# Side-chain replacements in a nanobody against a GntR-type domain

The starting design was a 116-residue nanobody that sat with CDR2 and CDR3 against its target, an HTH gntR-type domain-containing protein from Bacillota. All structures here were computer models, and every effect on binding was predicted from them rather than measured.

Target sequence: MILIDYRDTRPIYEQVVEKFKMLILRGVLKSDDKMPSVRNLAVDLSINPNTIQRVYAELERQGYVYTVKGKGNFVSDSTLLLKQYREEITERFREICREAAAAGIPKAELSEIVEQTKG

Starting nanobody: QLQLVESGGGLVQAGGSMRLSCAASGTSTLAYMGWHRQAPGKQRELVAKIIDDTPYYDDSVKGRFTISRDNTKNTVYLQMNSLKVEDTAVYYCAAHKTFIEESPYWGQGTQVTVSS

Backbone model:
């Protein structure tokens, strides 16, 4: 159960921020879901609670989470952020497809890869 | 090694009730647990999950299904009331070891069949 990559040189709190962003963008955590408490997340990750507070503060600054005082932290409506992320992914995919065509990879092969990719 | 053992599935008439259980065994503390289902020819979909003590339900089951968790036994339950034929599916228990892990661990599934 290694959630933090030892080869990753970024601060631990940045790594945790990025993982939560991906959970939200990929729909694992949905709009208005209550985030785990600072205490429970600190225990779960074996990280100082102050670091977890920084994680939630950064997620809130970026628009992924909102805070209700006395109630906790919740997943924001990230419709715009999700739309931007989807557009970015789609454009990167188009670039990869153009490179594959230039390398002579048949379109049928690319289609088969897409259909076999687990979602 | 985390293992998920489901129980409680079977055949029930529409309008009836059924309770599913999923016990987790292993050395891990679990961040959250939930239930997914897969009807024939359909993709597996989330039915309900519980994070800490806060449940979430898909709109199709709100008001009819209740998820609960016994942390002392690492067990999650799904109480299914007012069952409909469209609830027929294989129900899978899912669990995450940590709150930031994207891929859940899955049980083997239990068949729920709702007859009219």
């Amino acid at each position: 159960m290694i959630l933090i990559d030892y080869r990753d040189t970024r601060p631990i709190y940045e790594q945790v921020v990025e993982k939560f962003k991906m959970l939200i963008l990929r729909g694992v955590l949905k709009s208005d879901d209550k985030m785990p408490s600072v205490r429970n997340l600190a225990v779960d990750l074996s990280i100082n609670p102050n670091t977890i507070q920084r994680v939630y503060a950064e997620l809130e600054r970026q628009g992924y989470v909102y805070t209700v005082k006395g109630k906790g932290n919740f997943v924001s409506d990230s419709t715009l952020l999700l739309k931007q992320y989807r557009e970015e992914i789609t454009e990167r995919f188009r670039e990869i497809c153009r490179e594959a065509a230039a390398a002579g990879i048949p379109k049928a092969e690319l289609s088969e890869i897409v259909e076999q990719t687990k979602g | 090694q985390l293992q998920l053992v489901e129980s409680g599935g079977g055949l029930v008439q529409a309008g009836g009730s059924m309770r599913l259980s999923c016990a987790a065994s292993g050395t891990s503390t679990l961040a959250y647990m939930g239930w997914h289902r897969q009807a024939p020819g359909k993709q597996r979909e989330l039915v309900a999950k519980i994070i800490d003590d806060t449940p979430y339900y898909d709109d199709s089951v709100k008001g009819r299904f209740t998820i609960s968790r016994d942390n002392t036994k690492n067990t999650v339950y799904l109480q299914m009331n007012s069952l409909k034929v469209e609830d027929t599916a294989v129900y899978y228990c899912a669990a995450h070891k940590t709150f930031i892990e994207e891929s859940p661990y899955w049980g083997q599934g239990t068949q729920v069949t709702v007859s009219s």

Numbering runs sequentially along each chain, without an antibody scheme. In CDR2, K49 reached target V28 and D33, T54 rested on target K34, and D52 met target P36, S37 and N40. CDR3 covered the neighboring helices, with T98 and F99 at target D44, I100 in a largely hydrophobic patch, and E102 at target L23 and R26. Each step was compared with the parent, the best design up to that point.

## 1. I51L and D52Y

In the binder, I51 only grazed target L29, D33, K34 and P36, while D52 lay against P36 and hydrogen-bonded to N40 and the S37 backbone. When it came to I51L with D52Y, predicted binding got worse. No reliable pose emerged, but a bulky tyrosine probably could not reproduce aspartate's close hydrogen bonds.

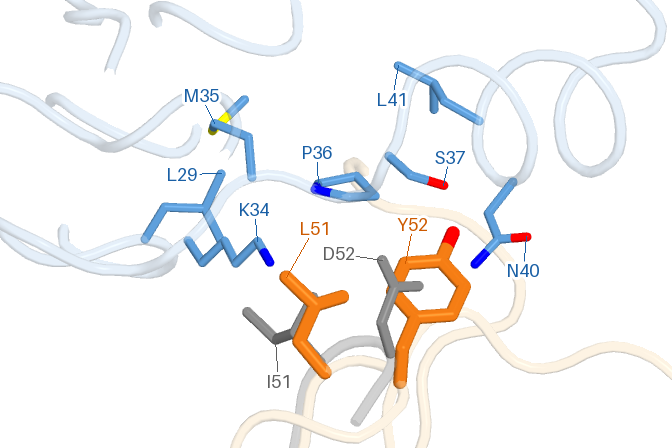
I51L and D52Y are overlaid on the parent's pose near target L29, P36, S37 and N40, with old side chains gray, new ones orange and target residues blue. Only one of the repeated predictions is pictured each time, with dashes for its possible hydrogen bonds; a bond that most other predictions lack is treated as absent in the text.

## 2. K49N

The binder's K49 formed a salt bridge with target D33 and a hydrogen bond to the V28 backbone. Taken alone, K49N was predicted to bind far less tightly than the parent. The variant could not be placed confidently. Asparagine is short and neutral, so it likely lacked both the reach and the charge required.

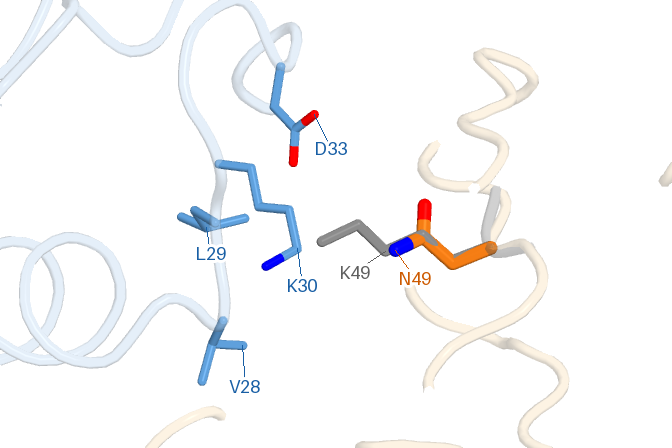
K49N is overlaid on the parent's pose beside target V28, L29, K30 and D33.

## 3. F99R and E101V

In CDR3, F99 nestled against target P36, N40, L41 and D44, its backbone hydrogen-bonded to D44, while E101 merely brushed target L3 and L23. Introducing F99R and E101V sharply lowered computed binding and left the pose uncertain. Trading a well-packed ring for a charge seemed the likelier cause, though the replacements were not separated.

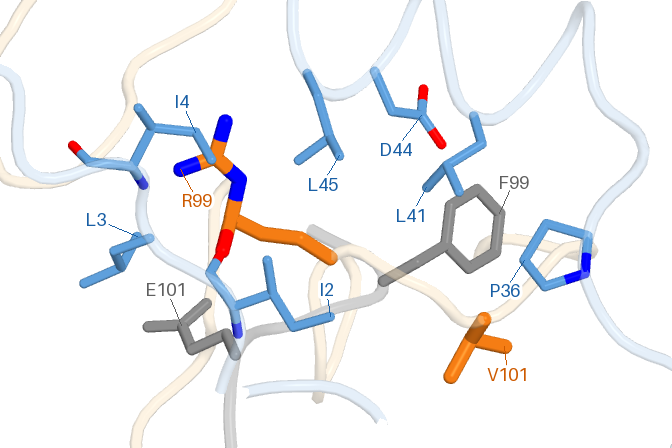
F99R and E101V are shown with target L3, P36, L41 and D44.

## 4. E102L

The binder's E102 leaned on target L23 and R26, forming a salt bridge with the latter. In silico, E102L raised the expected affinity, and this variant became the parent.

Leucine gave up the bridge but kept both packing partners. Elsewhere, binder Y32 gained contact with target V28, and binder I51 with target P36. The spot apparently rewarded nonpolar packing against leucine and the arginine's aliphatic stem more than charge pairing.

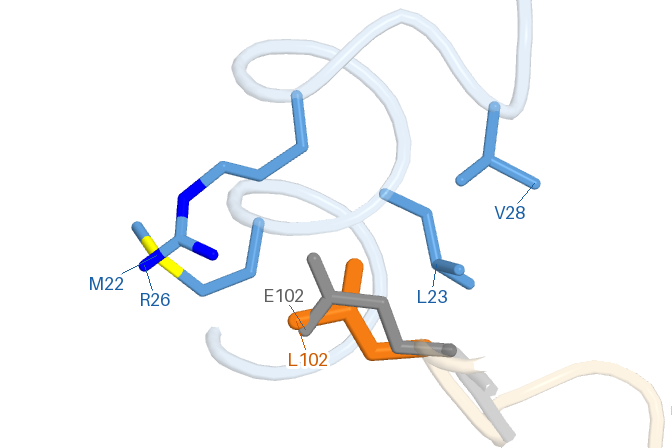
E102L is shown among target M22, L23, R26 and V28.

## 5. K49H and D52L

This step replaced both K49, which held target V28 and D33, and D52, which held target S37 and N40. With K49H and D52L on the binder, predicted affinity decreased greatly relative to the parent. There was no dependable pose. Histidine is mostly uncharged and leucine's side chain cannot hydrogen-bond, so both polar attachments probably suffered.

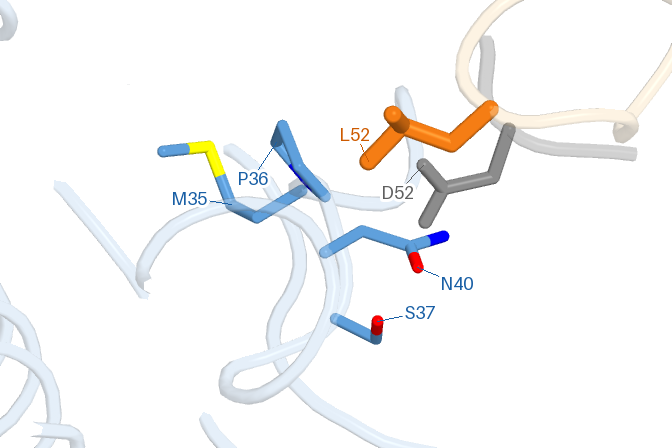
D52L is overlaid on the parent's pose near target M35, P36, S37 and N40.

## 6. Y56I and L102I

Binder Y56 lay against target D33 and hydrogen-bonded to the K34 backbone, while L102 touched target L23 and R26. Introduced into this binder, Y56I with L102I was a setback for predicted binding. Both isoleucines retained the packing partners, but the hydrogen bond disappeared. That loss was a plausible cause, although the altered branching at 102 may have contributed.

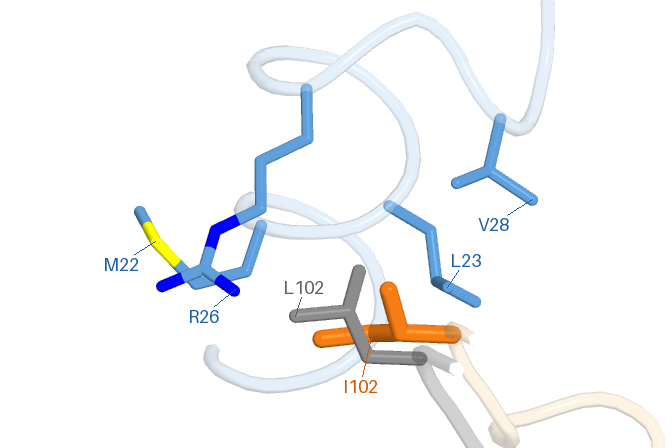
L102I is shown beside target M22, L23, R26 and V28.

## 7. K49D and F99K

The parent's K49 paired with target D33, and its F99 covered the surface around target P36 and L41. With K49D and F99K, modelled binding got much worse, and no convincing pose was found. Aspartate would presumably repel target D33, while lysine would bring a charge onto the surface the ring had covered.

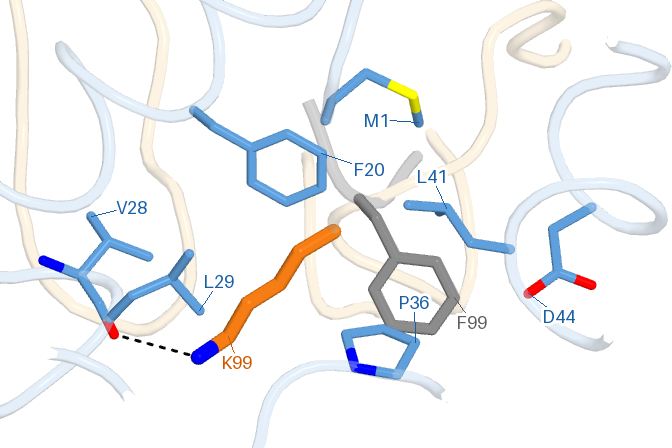
F99K is shown with target F20, P36, L41 and D44.

## 8. D52S

Binder D52 fitted against target P36 and N40, hydrogen-bonding to N40 and the S37 backbone. On its own, D52S was expected to bind much less tightly than the parent.

Serine only skimmed target P36 and N40 and made neither bond. Binder Y32 and I51 lost their packing on target V28 and P36, although T98 picked up target D44. A small hydroxyl apparently could not stand in for the carboxylate, which may also have helped seat the surrounding loops.

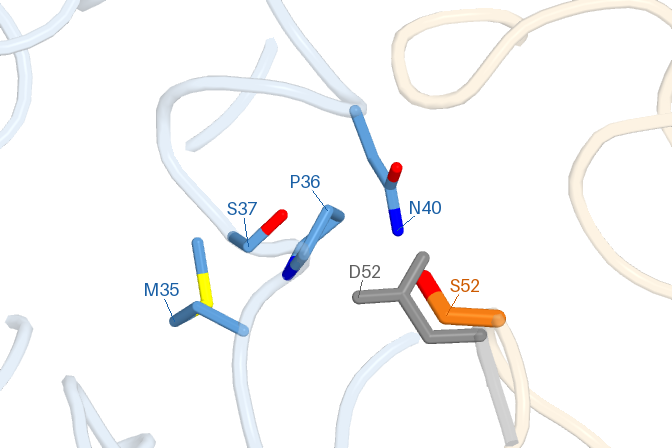
D52S is shown next to target M35, P36, S37 and N40.

## 9. I100M

The binder's I100 was tucked among target L3, K19, F20 and L45. Introducing I100M lowered predicted binding steeply. Without a trustworthy pose the reason remained open, but methionine is also hydrophobic, which suggested that isoleucine's compact, branched shape mattered.

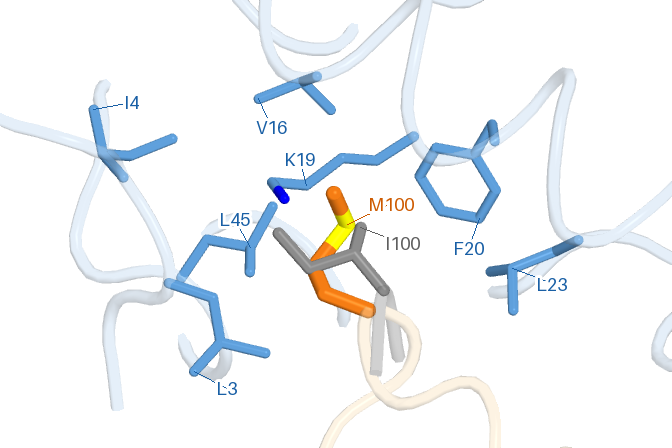
I100M is shown among target L3, V16, K19, F20, L23 and L45.

## 10. I51T and D52N

In CDR2, I51 rested on target D33 and P36, beside the hydrogen bonds from D52 to target S37 and N40. In silico, I51T with D52N greatly lowered the expected affinity, and the placement became unreliable. Asparagine nearly matches aspartate in size, so the missing charge may have mattered, as may threonine's smaller nonpolar surface.

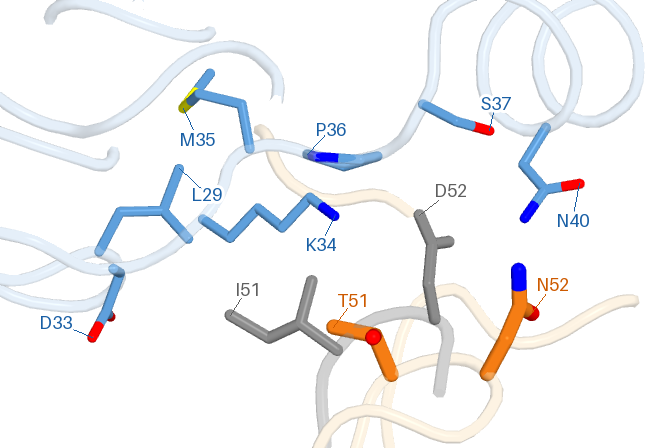
I51T and D52N are overlaid on the parent's pose near target D33, P36, S37 and N40.

## 11. D52Y and Y56K

Binder D52 and Y56 each hydrogen-bonded to the target backbone, at S37 and K34 respectively. For the variant carrying D52Y and Y56K, computed affinity fell far below the parent's. No pose was secure. Tyrosine at 52 was again a suspect, but its effect could not be separated from the lysine's.

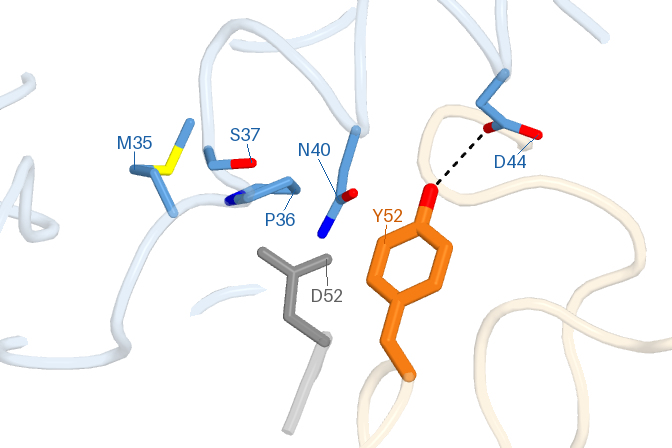
D52Y is shown with target P36, S37, N40 and D44.

## 12. K49R and D52T

In the parent, K49 linked target V28 and D33, while D52 engaged target P36, S37 and N40. Introduced together, K49R and D52T were a setback for modelled binding.

Arginine preserved both of lysine's interactions, whereas threonine made no lasting contact. Binder Y32, I51 and F99 also lost packing against target L29, P36 and N40, respectively. The contacts pointed toward D52T as the likelier liability.

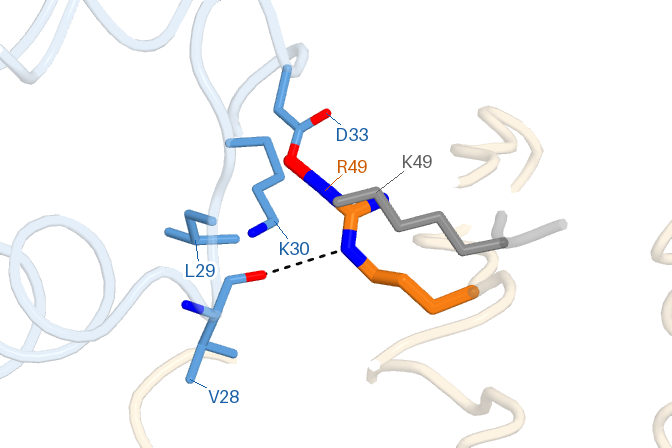
K49R is shown beside target V28, L29, K30 and D33.

## 13. T98N and F99I

Binder T98 touched target L3 in this parent, and F99 spanned target P36, N40, L41 and D44. When it came to T98N with F99I, predicted binding got far worse, with no clear pose. Isoleucine perhaps could not cover the area of a flat ring, though T98N may have shared the blame.

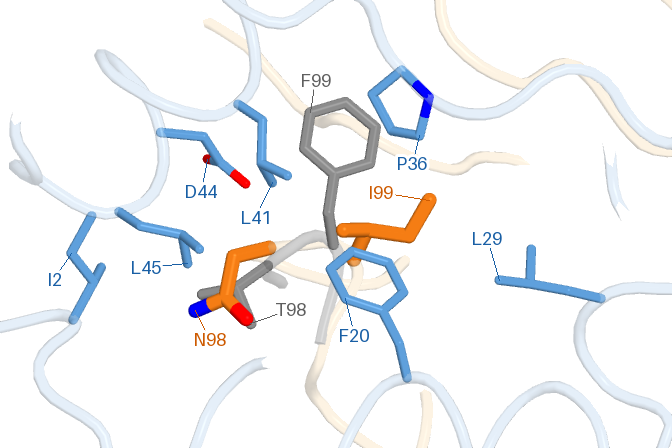
T98N and F99I are shown with target I2, F20, P36, L41 and D44.

## 14. T29A and Y56F

T29, in CDR1, had no persistent target contact, while binder Y56 touched target D33 and bonded to the K34 backbone. Taken as a pair, T29A and Y56F gave a variant expected to bind less tightly than the parent. A29 likewise made no steady contact, and F56 lost the hydrogen bond and scarcely reached target D33. The missing hydroxyl was the simplest explanation.

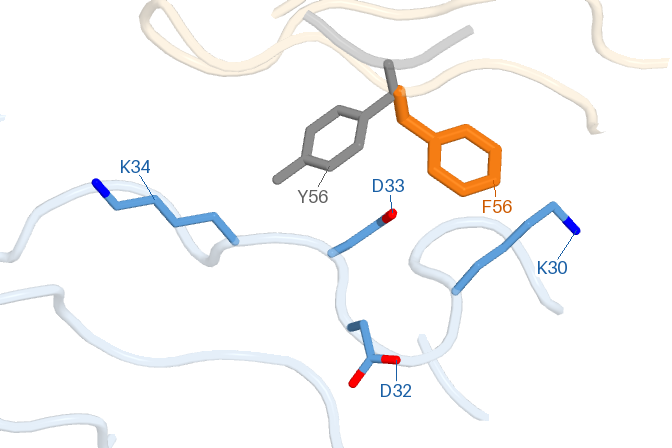
Y56F is shown near target K30, D32, D33 and K34.

## 15. Y56H and F99N

Two binder rings were replaced here: Y56, at target D33 and K34, and F99, at target P36, N40, L41 and D44. Introducing Y56H and F99N lowered computed binding by a wide margin.

Yet H56 kept tyrosine's contacts and added a hydrogen bond to target D33. N99 added one to target D44, while losing packing on N40 and D44. The extra bonds seemingly could not repay the loss of aromatic surface.

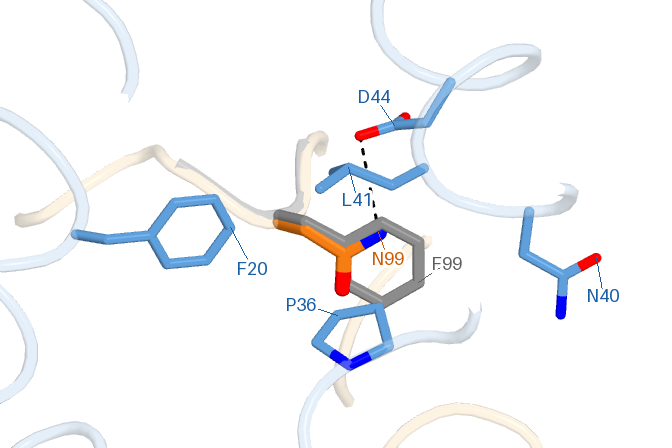
F99N is shown among target F20, P36, N40, L41 and D44.

## 16. Y56R and S103E

Binder Y56 still lay on target D33 and bonded to the K34 backbone, whereas S103 had no stable partner. In silico, Y56R with S103E raised the expected affinity, and both replacements were carried forward.

R56 packed against target D32 and D33, hydrogen-bonded to the D32 backbone and formed a salt bridge with D33. E103 paired with target R26, restoring the kind of bridge surrendered at binder position 102. Each new charge met an opposite one, so either or both could have supplied the gain.

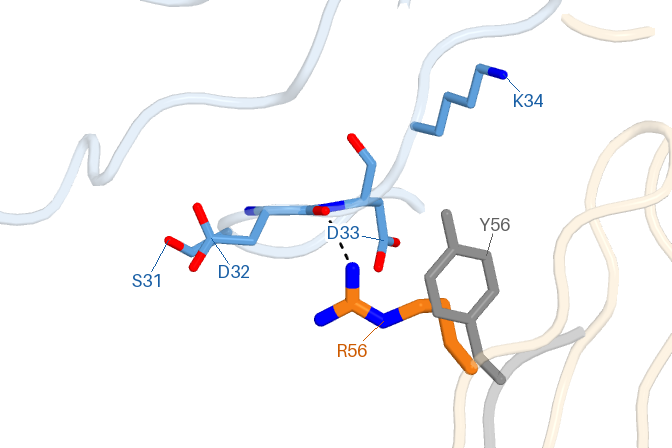
Y56R is shown beside target S31, D32, D33 and K34.

## 17. K49R and E101D

Binder K49 held target D33 and the V28 backbone, and E101 now rested on target L3. With K49R and E101D on the binder, predicted affinity increased, making this variant the parent.

R49 kept lysine's interactions, and D101 only brushed target L23. Binder L46 and R56 gained packing on target K30, and I51 on target D33. Meanwhile, R56 lost its bond to target D32, I100 its contact with target L3, and L102 its contact with target R26. This mixed exchange did not clearly explain the gain or assign it to either replacement.

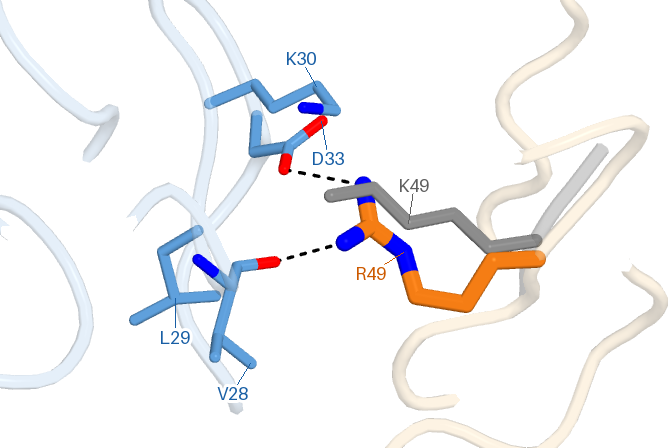
K49R is shown with target V28, L29, K30 and D33.

## 18. D101E and L102F

The parent's D101 hardly touched target L23, while L102 sat on target M22 and L23. Introduced into this binder, D101E with L102F set predicted binding back. E101 regained target L3 and F102 kept leucine's partners, but binder Y32 and H96 both lost target V28. The larger ring may have nudged them away, though the return to glutamate could also have counted.

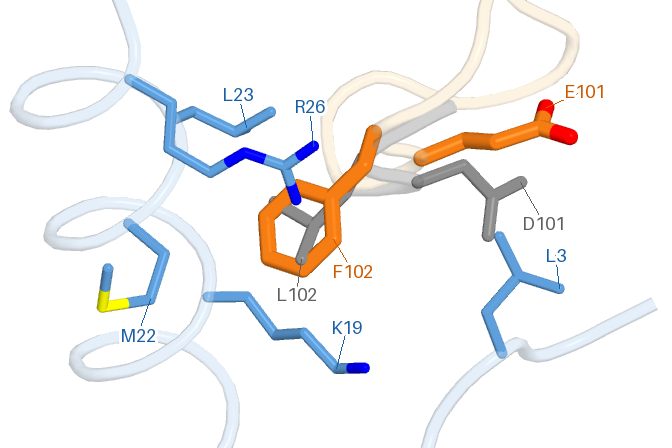
D101E and L102F are shown near target L3, K19, M22, L23 and R26.

## 19. I100Y

Binder I100 sat against target K19, F20 and L45. With I100Y, modelled binding got much worse, and the variant had no well-defined pose. Tyrosine was probably too large or too polar, consistent with the close fit suggested by I100M.

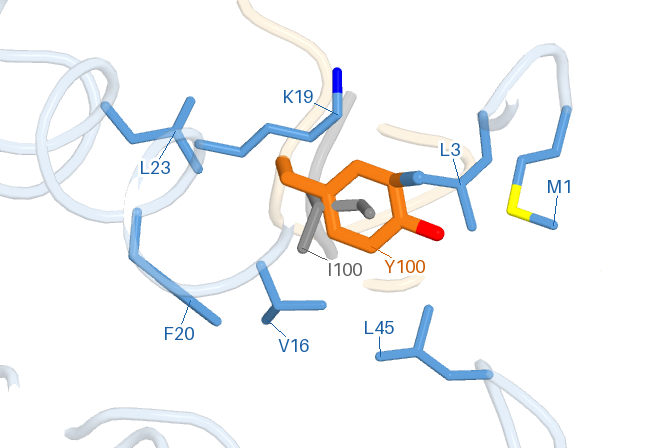
I100Y is shown among target V16, K19, F20, L23 and L45.

## The final design and what the target favors

The best design came from step 17 and carried K49R, Y56R, E101D, E102L and S103E. It was predicted to bind far better than the start, through a confidently modelled interface.

Final nanobody: QLQLVESGGGLVQAGGSMRLSCAASGTSTLAYMGWHRQAPGKQRELVARIIDDTPRYDDSVKGRFTISRDNTKNTVYLQMNSLKVEDTAVYYCAAHKTFIDLEPYWGQGTQVTVSS

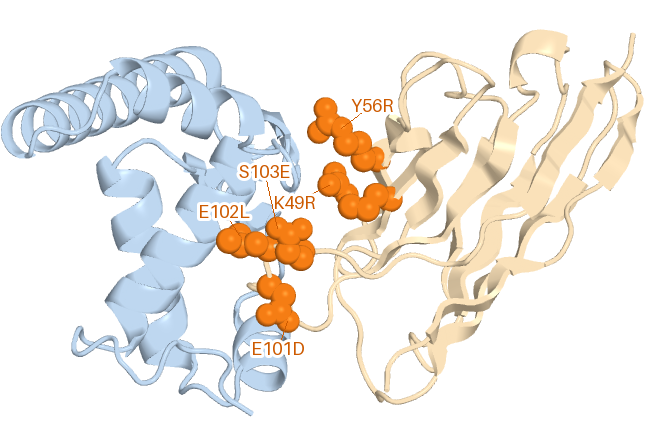
The final complex is shown with the target pale blue, the binder pale orange and the side chains that differ from the start as orange spheres.

In CDR2, the predictions favored specific polar partners. Position 49 suited a long cation, lysine or arginine, reaching target D33 and the V28 backbone. Position 52 suited aspartate, bonded to target S37 and N40, and every variant that replaced it fared worse. At 56, the favored designs had tyrosine or arginine donating a hydrogen bond to the target backbone, with arginine also pairing with target D33.

In CDR3, they favored well-fitted hydrophobic side chains: phenylalanine at 99 over target P36 and L41, isoleucine at 100 against target K19, F20 and L45, and leucine at 102 on target M22 and L23. The best design met target R26 with glutamate at 103, although that replacement was never tested alone.

The predictions argued against removing the charges at binder positions 49 and 52, losing the hydrogen bond at 56, giving up the ring at 99, or putting a longer or bulkier side chain at 100.